Nanobody substitutions at the surface of an acyl-CoA thioesterase

The target is an acyl-CoA thioesterase from Eubacteriales, possibly one domain of the full protein, and the binder is a nanobody. Every structure and binding outcome described here is computed, and none has been measured.

Target sequence: MGGYRTMNSKKAADSHTVMSEIVLLSSTNGSGRLFGGQIMSWMDIAGAICAKRHCGCEVVTVSVDHLSFIKPAMPNDVVVLTADLESVGNTSMKIRITAEIEPLGAGGTNERMLTSEAYFTYVAIGPDGRKHTVPRLEK

Starting nanobody: QVQLQESGGGLVQAGGSLRLSCAASGSDISGYAAGWYRQAPGKQREFVAISDGDYILYAGSVKGRFTISRDNAKNTVYLQMNSLEPEDTAVYYCNVERRFDEYWGQGTQVTVSA

The two are predicted to dock like this:
Amino acid sequence: MGGYRTMNSKKAADSHTVMSEIVLLSSTNGSGRLFGGQIMSWMDIAGAICAKRHCGCEVVTVSVDHLSFIKPAMPNDVVVLTADLESVGNTSMKIRITAEIEPLGAGGTNERMLTSEAYFTYVAIGPDGRKHTVPRLEK
Amino acid sequence: QVQLQESGGGLVQAGGSLRLSCAASGSDISGYAAGWYRQAPGKQREFVAISDGDYILYAGSVKGRFTISRDNAKNTVYLQMNSLEPEDTAVYYCNVERRFDEYWGQGTQVTVSA
């Protein structure tokens, strides 16, 4: 059972992922706000990194659930994306991703404000291009 | 500059199918990210599907039942909805978006009876 203890389970903290982006004018829509396709893409990237850290192989995005757009992000905002593994199936990983605005004001920092949240589901893909089992999630 | 008109909604029994169309006028939308959203009474608008080049993503509740597609020659975005359930009842909105541009349609009602 050589791979048993190294590949059977991992903690959620082992795959925890933080990604920071700055909202560029080129990433905003016609109303001057970060457009939804861009924030979804950033969330998907953060989630894919988290999934890869857990399974150790390539992943594909299957679906997104409970996607909410709570507060718009504006040019020059810093958006912090946090991805945490929520649960696993046999070959699948459900990852909670939050996007928060980190305000940069004169002389100080304020609390981060949630701008978007979603759950992305990924499936691990092995070198043969087929679905691959993933480590169990330790509590 | 872009106007979006959804069509194809209506009343359908559970298990049925509808195809929604979102016809764009004013400018070519082939370079836009196109999406579908829906809003049931008393609820917030929720994501259904997006198509941005080769990137296509669905809400988990519709994955496998709904298909977003485009016909650039007709400047039109589609949502094929199969295996409809009463929970799919909502006003469906088309959206197109790119750098500096965002447009919404007025919505089309879909009602799925048990």
């Amino acid at each position: 059972m050589g791979g048993y203890r190294t590949m059977n389970s991992k903690k959620a903290a082992d795959s925890h992922t933080v990604m920071s982006e700055i909202v560029l004018l080129s990433s905003t829509n016609g109303s001057g706000r970060l457009f939804g396709g861009q924030i979804m893409s950033w969330m998907d990237i953060a989630g894919a990194i988290c999934a890869k850290r857990h399974c150790g192989c390539e992943v594909v995005t299957v679906s997104v659930d409970h996607l909410s757009f709570i507060k718009p992000a504006m040019p020059n905002d810093v958006v912090v994306l946090t991805a945490d593994l929520e649960s696993v199936g046999n070959t699948s990983m459900k990852i909670r991703i939050t996007a928060e605005i980190e305000p940069l004001g004169a002389g100080g920092t304020n609390e981060r404000m949630l701008t978007s949240e979603a759950y992305f589901t990924y499936v691990a893909i092995g070198p043969d291009g087929r679905k691959h089992t993933v480590p169990r999630l330790e509590k | 500059q872009v106007q979006l008109q959804e069509s194809g909604g209506g009343l359908v029994q559970a298990g049925g199918s509808l195809r929604l169309s979102c016809a764009a006028s004013g400018s070519d939308i082939s370079g836009y990210a196109a999406g579908w959203y829906r809003q049931a009474p008393g609820k917030q608008r929720e994501f259904v599907a997006i198509s941005d080049g080769d990137y296509i993503l669905y809400a988990g509740s519709v994955k496998g039942r709904f298909t977003i597609s485009r016909d650039n020659a007709k400047n039109t975005v589609y949502l094929q909805m199969n295996s409809l359930e009463p929970e799919d009842t909502a006003v469906y909105y088309c959206n197109v978006e790119r750098r500096f541009d965002e447009y919404w349609g007025q919505g089309t009602q879909v009602t799925v009876s048990a």

Residues are numbered sequentially along each chain, not by an antibody scheme.

The starting design lies along a target strand. The backbones of binder Tyr58 and Gly60 hydrogen-bond with that of target Val64, while Gly60 also bonds to target Asp65 and binder Lys63 to the backbone of target Val62. Binder Phe47, Ile50 and Leu57 cover a largely nonpolar patch around target Met40 and Val64, and binder Tyr55 hydrogen-bonds to Asp44 on a target helix. CDR3, through Glu97, Phe100 and Glu102, meets the target loop that leads into Gly36. Each mutant is made from the working design, the best so far, and compared with it.

Mutant 1. Y55D+L57F changes CDR2, where Tyr55 hydrogen-bonds to target Asp44 and Leu57 rests on target Ser63 and Val64. The mutant is predicted to bind worse and is set aside. It cannot be placed reliably on the target, so its contacts are unknown. Aspartate would bring a negative charge toward Asp44, and phenylalanine may crowd the strand, but this pair cannot separate the two effects.

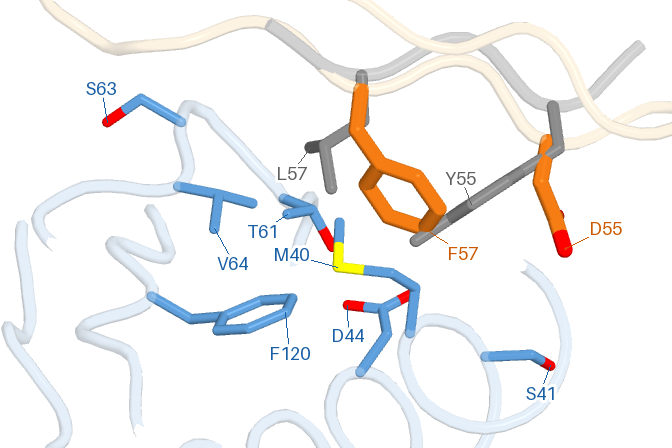
Y55D+L57F near target Met40, Asp44, Ser63 and Val64, with old side chains in gray, new ones in orange and target residues in blue. Throughout, dashed lines are the polar contacts of just the one model drawn; the text goes by what most predictions agree on, which may be fewer bonds.

Mutant 2. L57F alone replaces the leucine lying against target Ser63 and Val64. Predicted binding is again worse, so Leu57 stays. No dependable complex emerges, which shows that this substitution is enough to unsettle the model. Both side chains are hydrophobic, so shape is the likely difficulty: a broad, rigid ring may not fit where a branched leucine does.

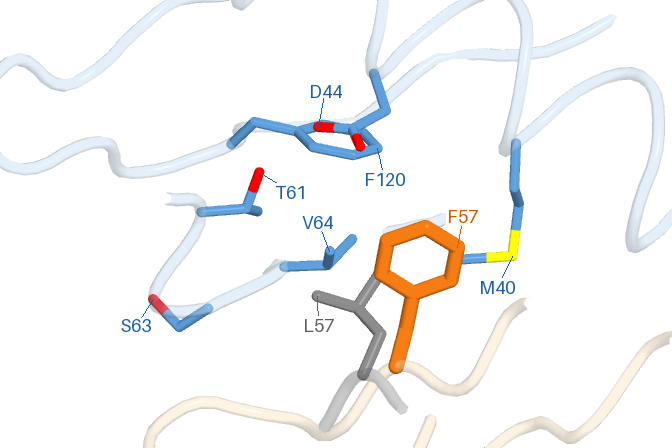
L57F beside target Met40, Ser63, Val64 and Phe120.

Mutant 3. In I50P+Y55F+E97P, the outgoing Ile50 touches target Met40, Tyr55 bonds to target Asp44, and Glu97 lies against target Phe35 while bonding to the backbone of Gly36. This combination is predicted to bind worse and is dropped. Its position on the target is uncertain. Phenylalanine lacks tyrosine's hydroxyl, proline lacks glutamate's carboxylate, and either proline could distort the nanobody's backbone, so several explanations remain open.

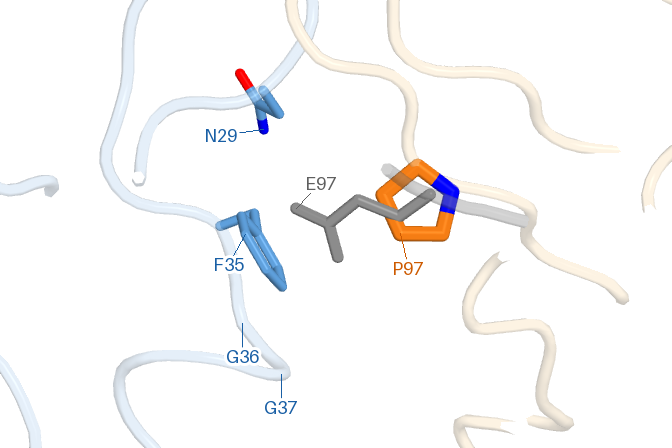
E97P, overlaid on the working design's pose, with target Asn29, Phe35, Gly36 and Gly37.

Mutant 4. L57G+E97Q alters the leucine on target Ser63 and Val64 together with the glutamate at target Phe35 and Gly36. The prediction is for worse binding, and neither substitution is kept. The model finds no trustworthy arrangement for the two proteins. Glycine removes a nonpolar side chain and glutamine removes a charge, and either loss could be responsible.

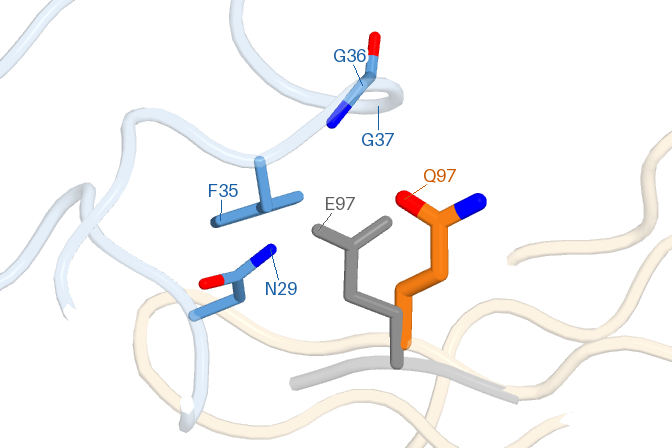
E97Q, overlaid on the working design's pose, near target Phe35, Gly36 and Gly37.

Mutant 5. Y55L+R99G+F100G replaces the partner of target Asp44 and two CDR3 residues. Arg99 only grazes target Ser26 and Thr28, whereas Phe100 leans on target Leu25 and forms a backbone hydrogen bond with Thr28. The mutant is predicted to bind worse, leaving the starting design in place. Its contacts cannot be read with any certainty. Leucine's side chain cannot bond to Asp44, and adjacent glycines may make the loop too mobile.

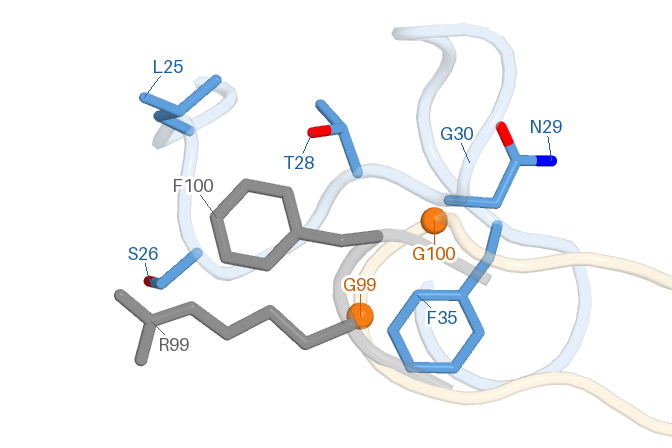
R99G+F100G, overlaid on the working design's pose, beside target Leu25, Ser26, Thr28 and Asn29.

Mutant 6. R98S+F100P+D101G reworks CDR3. Neither Arg98 nor Asp101 has a consistent target contact, while Phe100 engages target Leu25 and Thr28. This mutant is predicted to bind better and becomes the working design. The new residues touch only lightly: Ser98 at target Asn29 and Phe35, Pro100 at Gly30, and Gly101 at Asn29 and Gly30. Elsewhere, binder Arg99 gains a hydrogen bond to the backbone of target Ser26, and binder Tyr55 now nestles against Asp44. Proline restricts the backbone and glycine allows tight turns, so the loop may adopt a shape that seats its neighbors better. No one substitution can be credited.

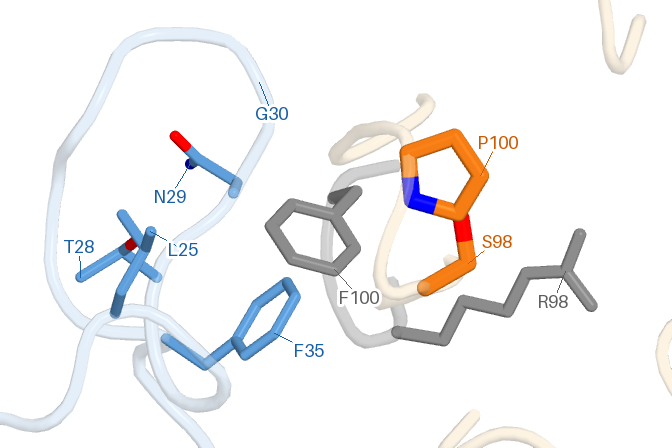
R98S+F100P with target Leu25, Thr28, Asn29, Gly30 and Phe35.

Mutant 7. E97Q is made on its own. In the working design, Glu97 sits against target Phe35 and Gly36 and hydrogen-bonds to the backbones of Gly36 and Gly37. The mutant is predicted to bind far worse, and Glu97 is retained. No reliable complex is obtained, although glutamine is almost the same size. The two target glycines begin a helix, where exposed backbone NH groups and a partial positive charge suit a carboxylate. Glu97 probably caps this helix end, a job that a neutral amide does less well.

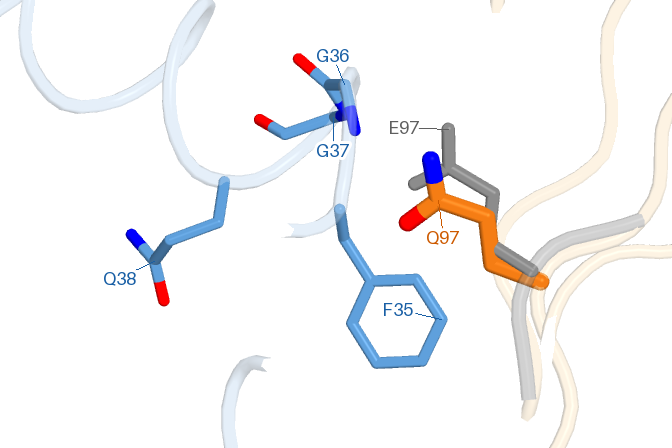
E97Q, overlaid on the working design's pose, facing target Phe35, Gly36, Gly37 and Gln38.

Mutant 8. G31D+E102Q changes Gly31 in CDR1, which has no lasting contact with the target, and Glu102, which touches and hydrogen-bonds to target Asn29. Binding is predicted to be worse, so the pair is discarded. Asp31 likewise makes no regular contact, and Gln102 merely brushes Asn29. The lost hydrogen bond is a plausible cause, since a carboxylate is a stronger acceptor than an amide, but an indirect effect of G31D cannot be excluded.

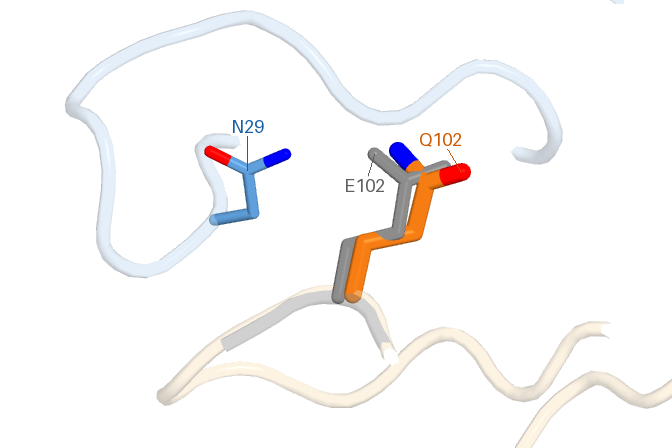
E102Q next to target Asn29.

Mutant 9. L57E+E102L swaps residue types at two sites: Leu57, now against target Ser63, Val64 and Phe120, and Glu102, bonded to target Asn29. The result is far worse predicted binding, and the working design stands. The mutant has no well-defined placement. It probably suffers from putting a charge on a nonpolar patch, from offering Asn29 a side chain that cannot hydrogen-bond, or from both.

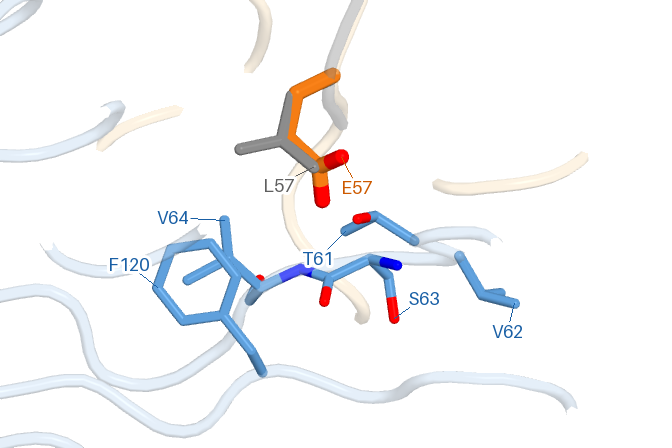
L57E, overlaid on the working design's pose, near target Ser63, Val64 and Phe120.

Mutant 10. Y55L+R99G+P100G replaces Tyr55 at target Asp44, Arg99 at target Ser26, and Pro100, which skims target Gly30. It is predicted to bind worse and is not carried forward. Leu55 touches target Ser41 instead of Asp44, Gly99 makes only glancing contacts with Thr28, Asn29, Gly30 and Phe35, and Gly100 stays near Gly30. Binder Leu57 trades target Ser63 for Thr61, and Glu97 no longer presses against Gly36. The lost hydrogen bonds to Asp44 and Ser26 may explain the decline, as may a looser CDR3. These same three residues also fare poorly in mutant 5.

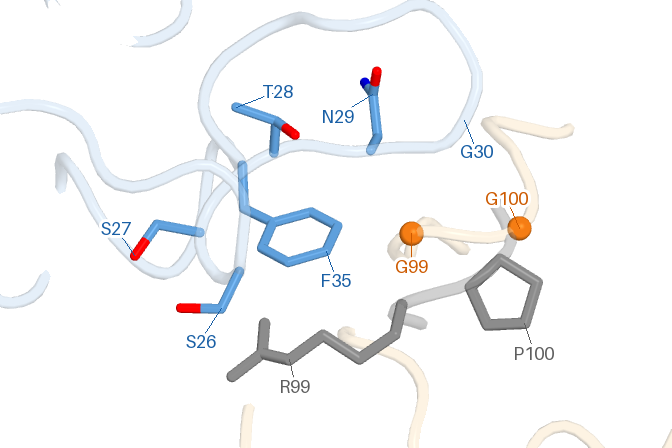
R99G+P100G along target Ser26, Thr28, Asn29, Gly30 and Phe35.

Mutant 11. I50L+E97A+P100V alters Ile50 on target Met40, Glu97 at target Phe35, Gly36 and Gly37, and Pro100 beside target Gly30. Predicted binding is far worse, and all three are rejected. The model cannot settle on a complex. Given mutant 7, losing the Glu97 carboxylate is the leading suspect, which leaves the other two substitutions hard to judge.

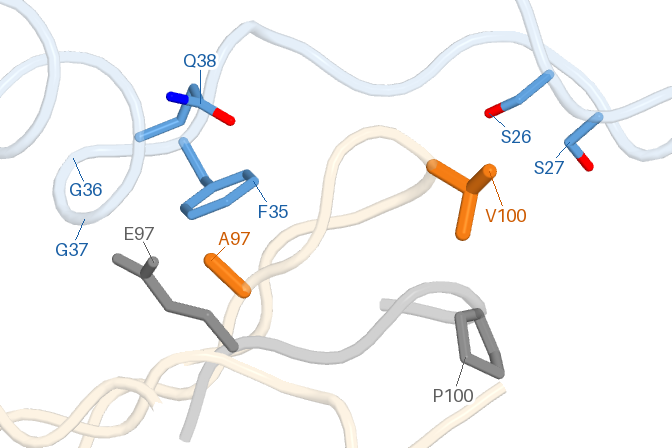
E97A+P100V with target Ser26, Phe35, Gly36 and Gly37.

Mutant 12. Y58E+A59P+R99P changes Tyr58, whose backbone bonds to target Val64, Ala59, which lightly touches target Ser63, Val64 and Asp65, and Arg99, which bonds to target Ser26. This mutant is predicted to bind far worse and is abandoned. Its docking is too uncertain to interpret. Proline at 59 falls between two residues that pair with the target strand and could bend that stretch out of alignment, though the charge at 58 or the loss of Arg99 may also matter.

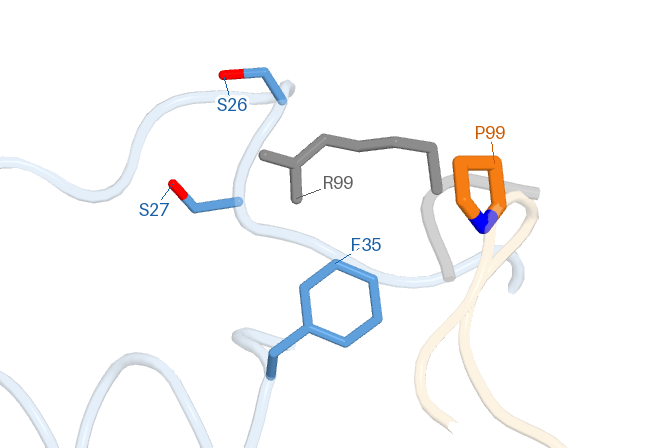
R99P, overlaid on the working design's pose, near target Ser26, Ser27 and Phe35.

Mutant 13. D52T+E102Q replaces Asp52 in CDR2, which makes no persistent target contact, and Glu102, the partner of target Asn29. Worse binding is predicted, so both original residues remain. Unlike mutant 8, this one yields no reliable placement. The two mutants share E102Q, which strengthens the case for glutamate without isolating it. Asp52 might also help shape its loop.

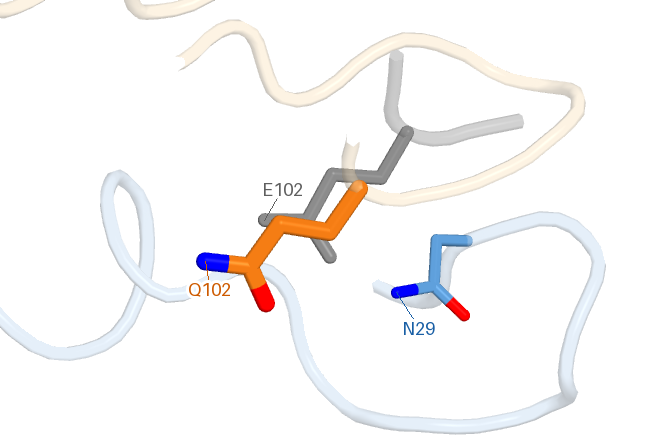
E102Q with target Asn29.

Mutant 14. Y58A+S98A puts alanine in place of Tyr58, which bonds to target Val64 through its backbone, and Ser98, which brushes target Asn29 and Phe35. The mutant is predicted to bind better and takes over as the working design. Ala58 keeps the backbone bond, so that link does not need the aromatic ring. Ala98 has no regular target contact, and binder Glu97 loses its close fit against Gly36. These contacts do not explain the gain, and it cannot be assigned to either substitution.

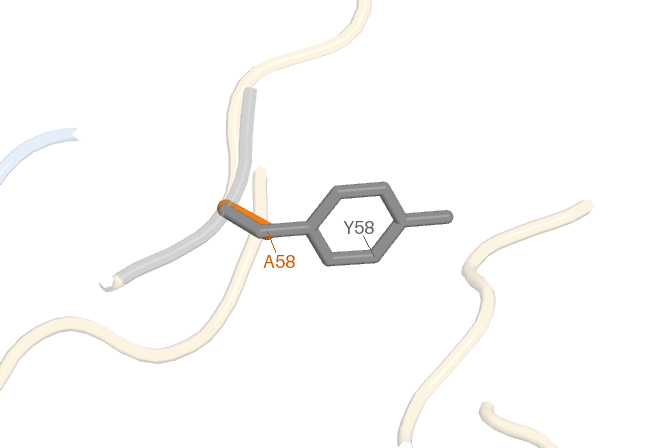
Y58A, with no target residue close enough to be drawn.

Mutant 15. A58M lengthens the side chain of the alanine whose backbone pairs with target Val64. It is predicted to bind far better and becomes the working design. Met58 preserves the backbone bond, and neighboring Leu57 gains a contact with target Met40. The methionine side chain makes no evident target contact, so its benefit is probably indirect. It may support this stretch of the nanobody better than a small alanine or a rigid tyrosine, helping to position Leu57.

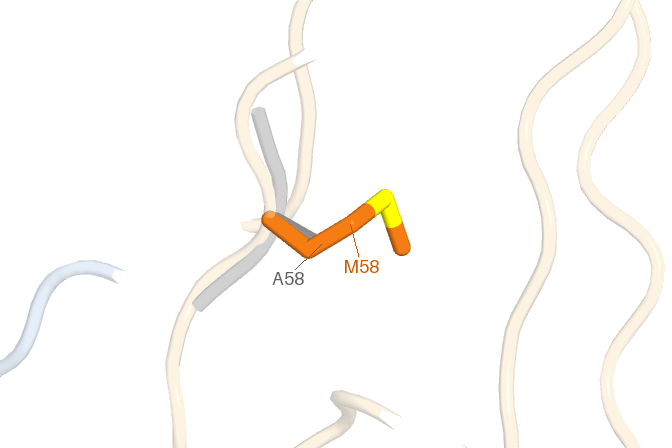
A58M, with no target residue near enough to appear.

The best design overall is mutant 15, which differs from the start by Y58M+R98A+F100P+D101G. It is predicted to bind far better than the starting nanobody, and its interface is modelled with confidence.

Final nanobody: QVQLQESGGGLVQAGGSLRLSCAASGSDISGYAAGWYRQAPGKQREFVAISDGDYILMAGSVKGRFTISRDNAKNTVYLQMNSLEPEDTAVYYCNVEARPGEYWGQGTQVTVSA

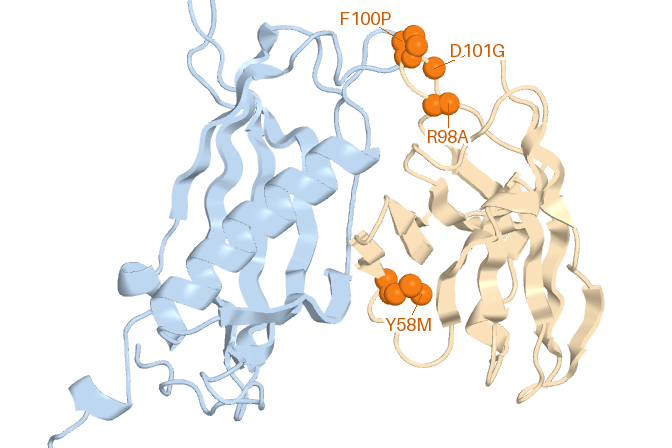
The whole final complex, with the target in pale blue, the binder in pale orange and side chains that differ from the start as orange spheres.

The predictions favor a binder that pairs with the target strand and covers the nonpolar patch beside it. Binder positions 58 and 60 supply backbone bonds to target Val64, supported by Gly60 at Asp65 and Lys63 at Val62, and methionine is the best residue tried at 58. Leu57 fits against target Met40, Val64 and Phe120, flanked by Phe47 and Ile50, while Tyr55 offers a hydroxyl to target Asp44. Of these, Phe47, Gly60 and Lys63 are never varied, so their importance rests on modelled contacts alone.

In CDR3, the clearest predicted requirement is glutamate at 97, which in the final design lies against target Phe35 and bonds to the backbone of Gly37. Glutamate at 102, bonded to target Asn29, is also favored, on less direct evidence. Between them, the preferred loop has Ala98, Arg99 against target Phe35, Pro100 in a backbone bond with target Gly30, and Gly101.

The predictions argue most directly against glutamine at 97 and phenylalanine at 57. From combined substitutions only, they also discourage glycine or glutamate at 57, loss of the Tyr55 hydroxyl or the Glu102 charge, proline at 59, and paired glycines at 99 and 100.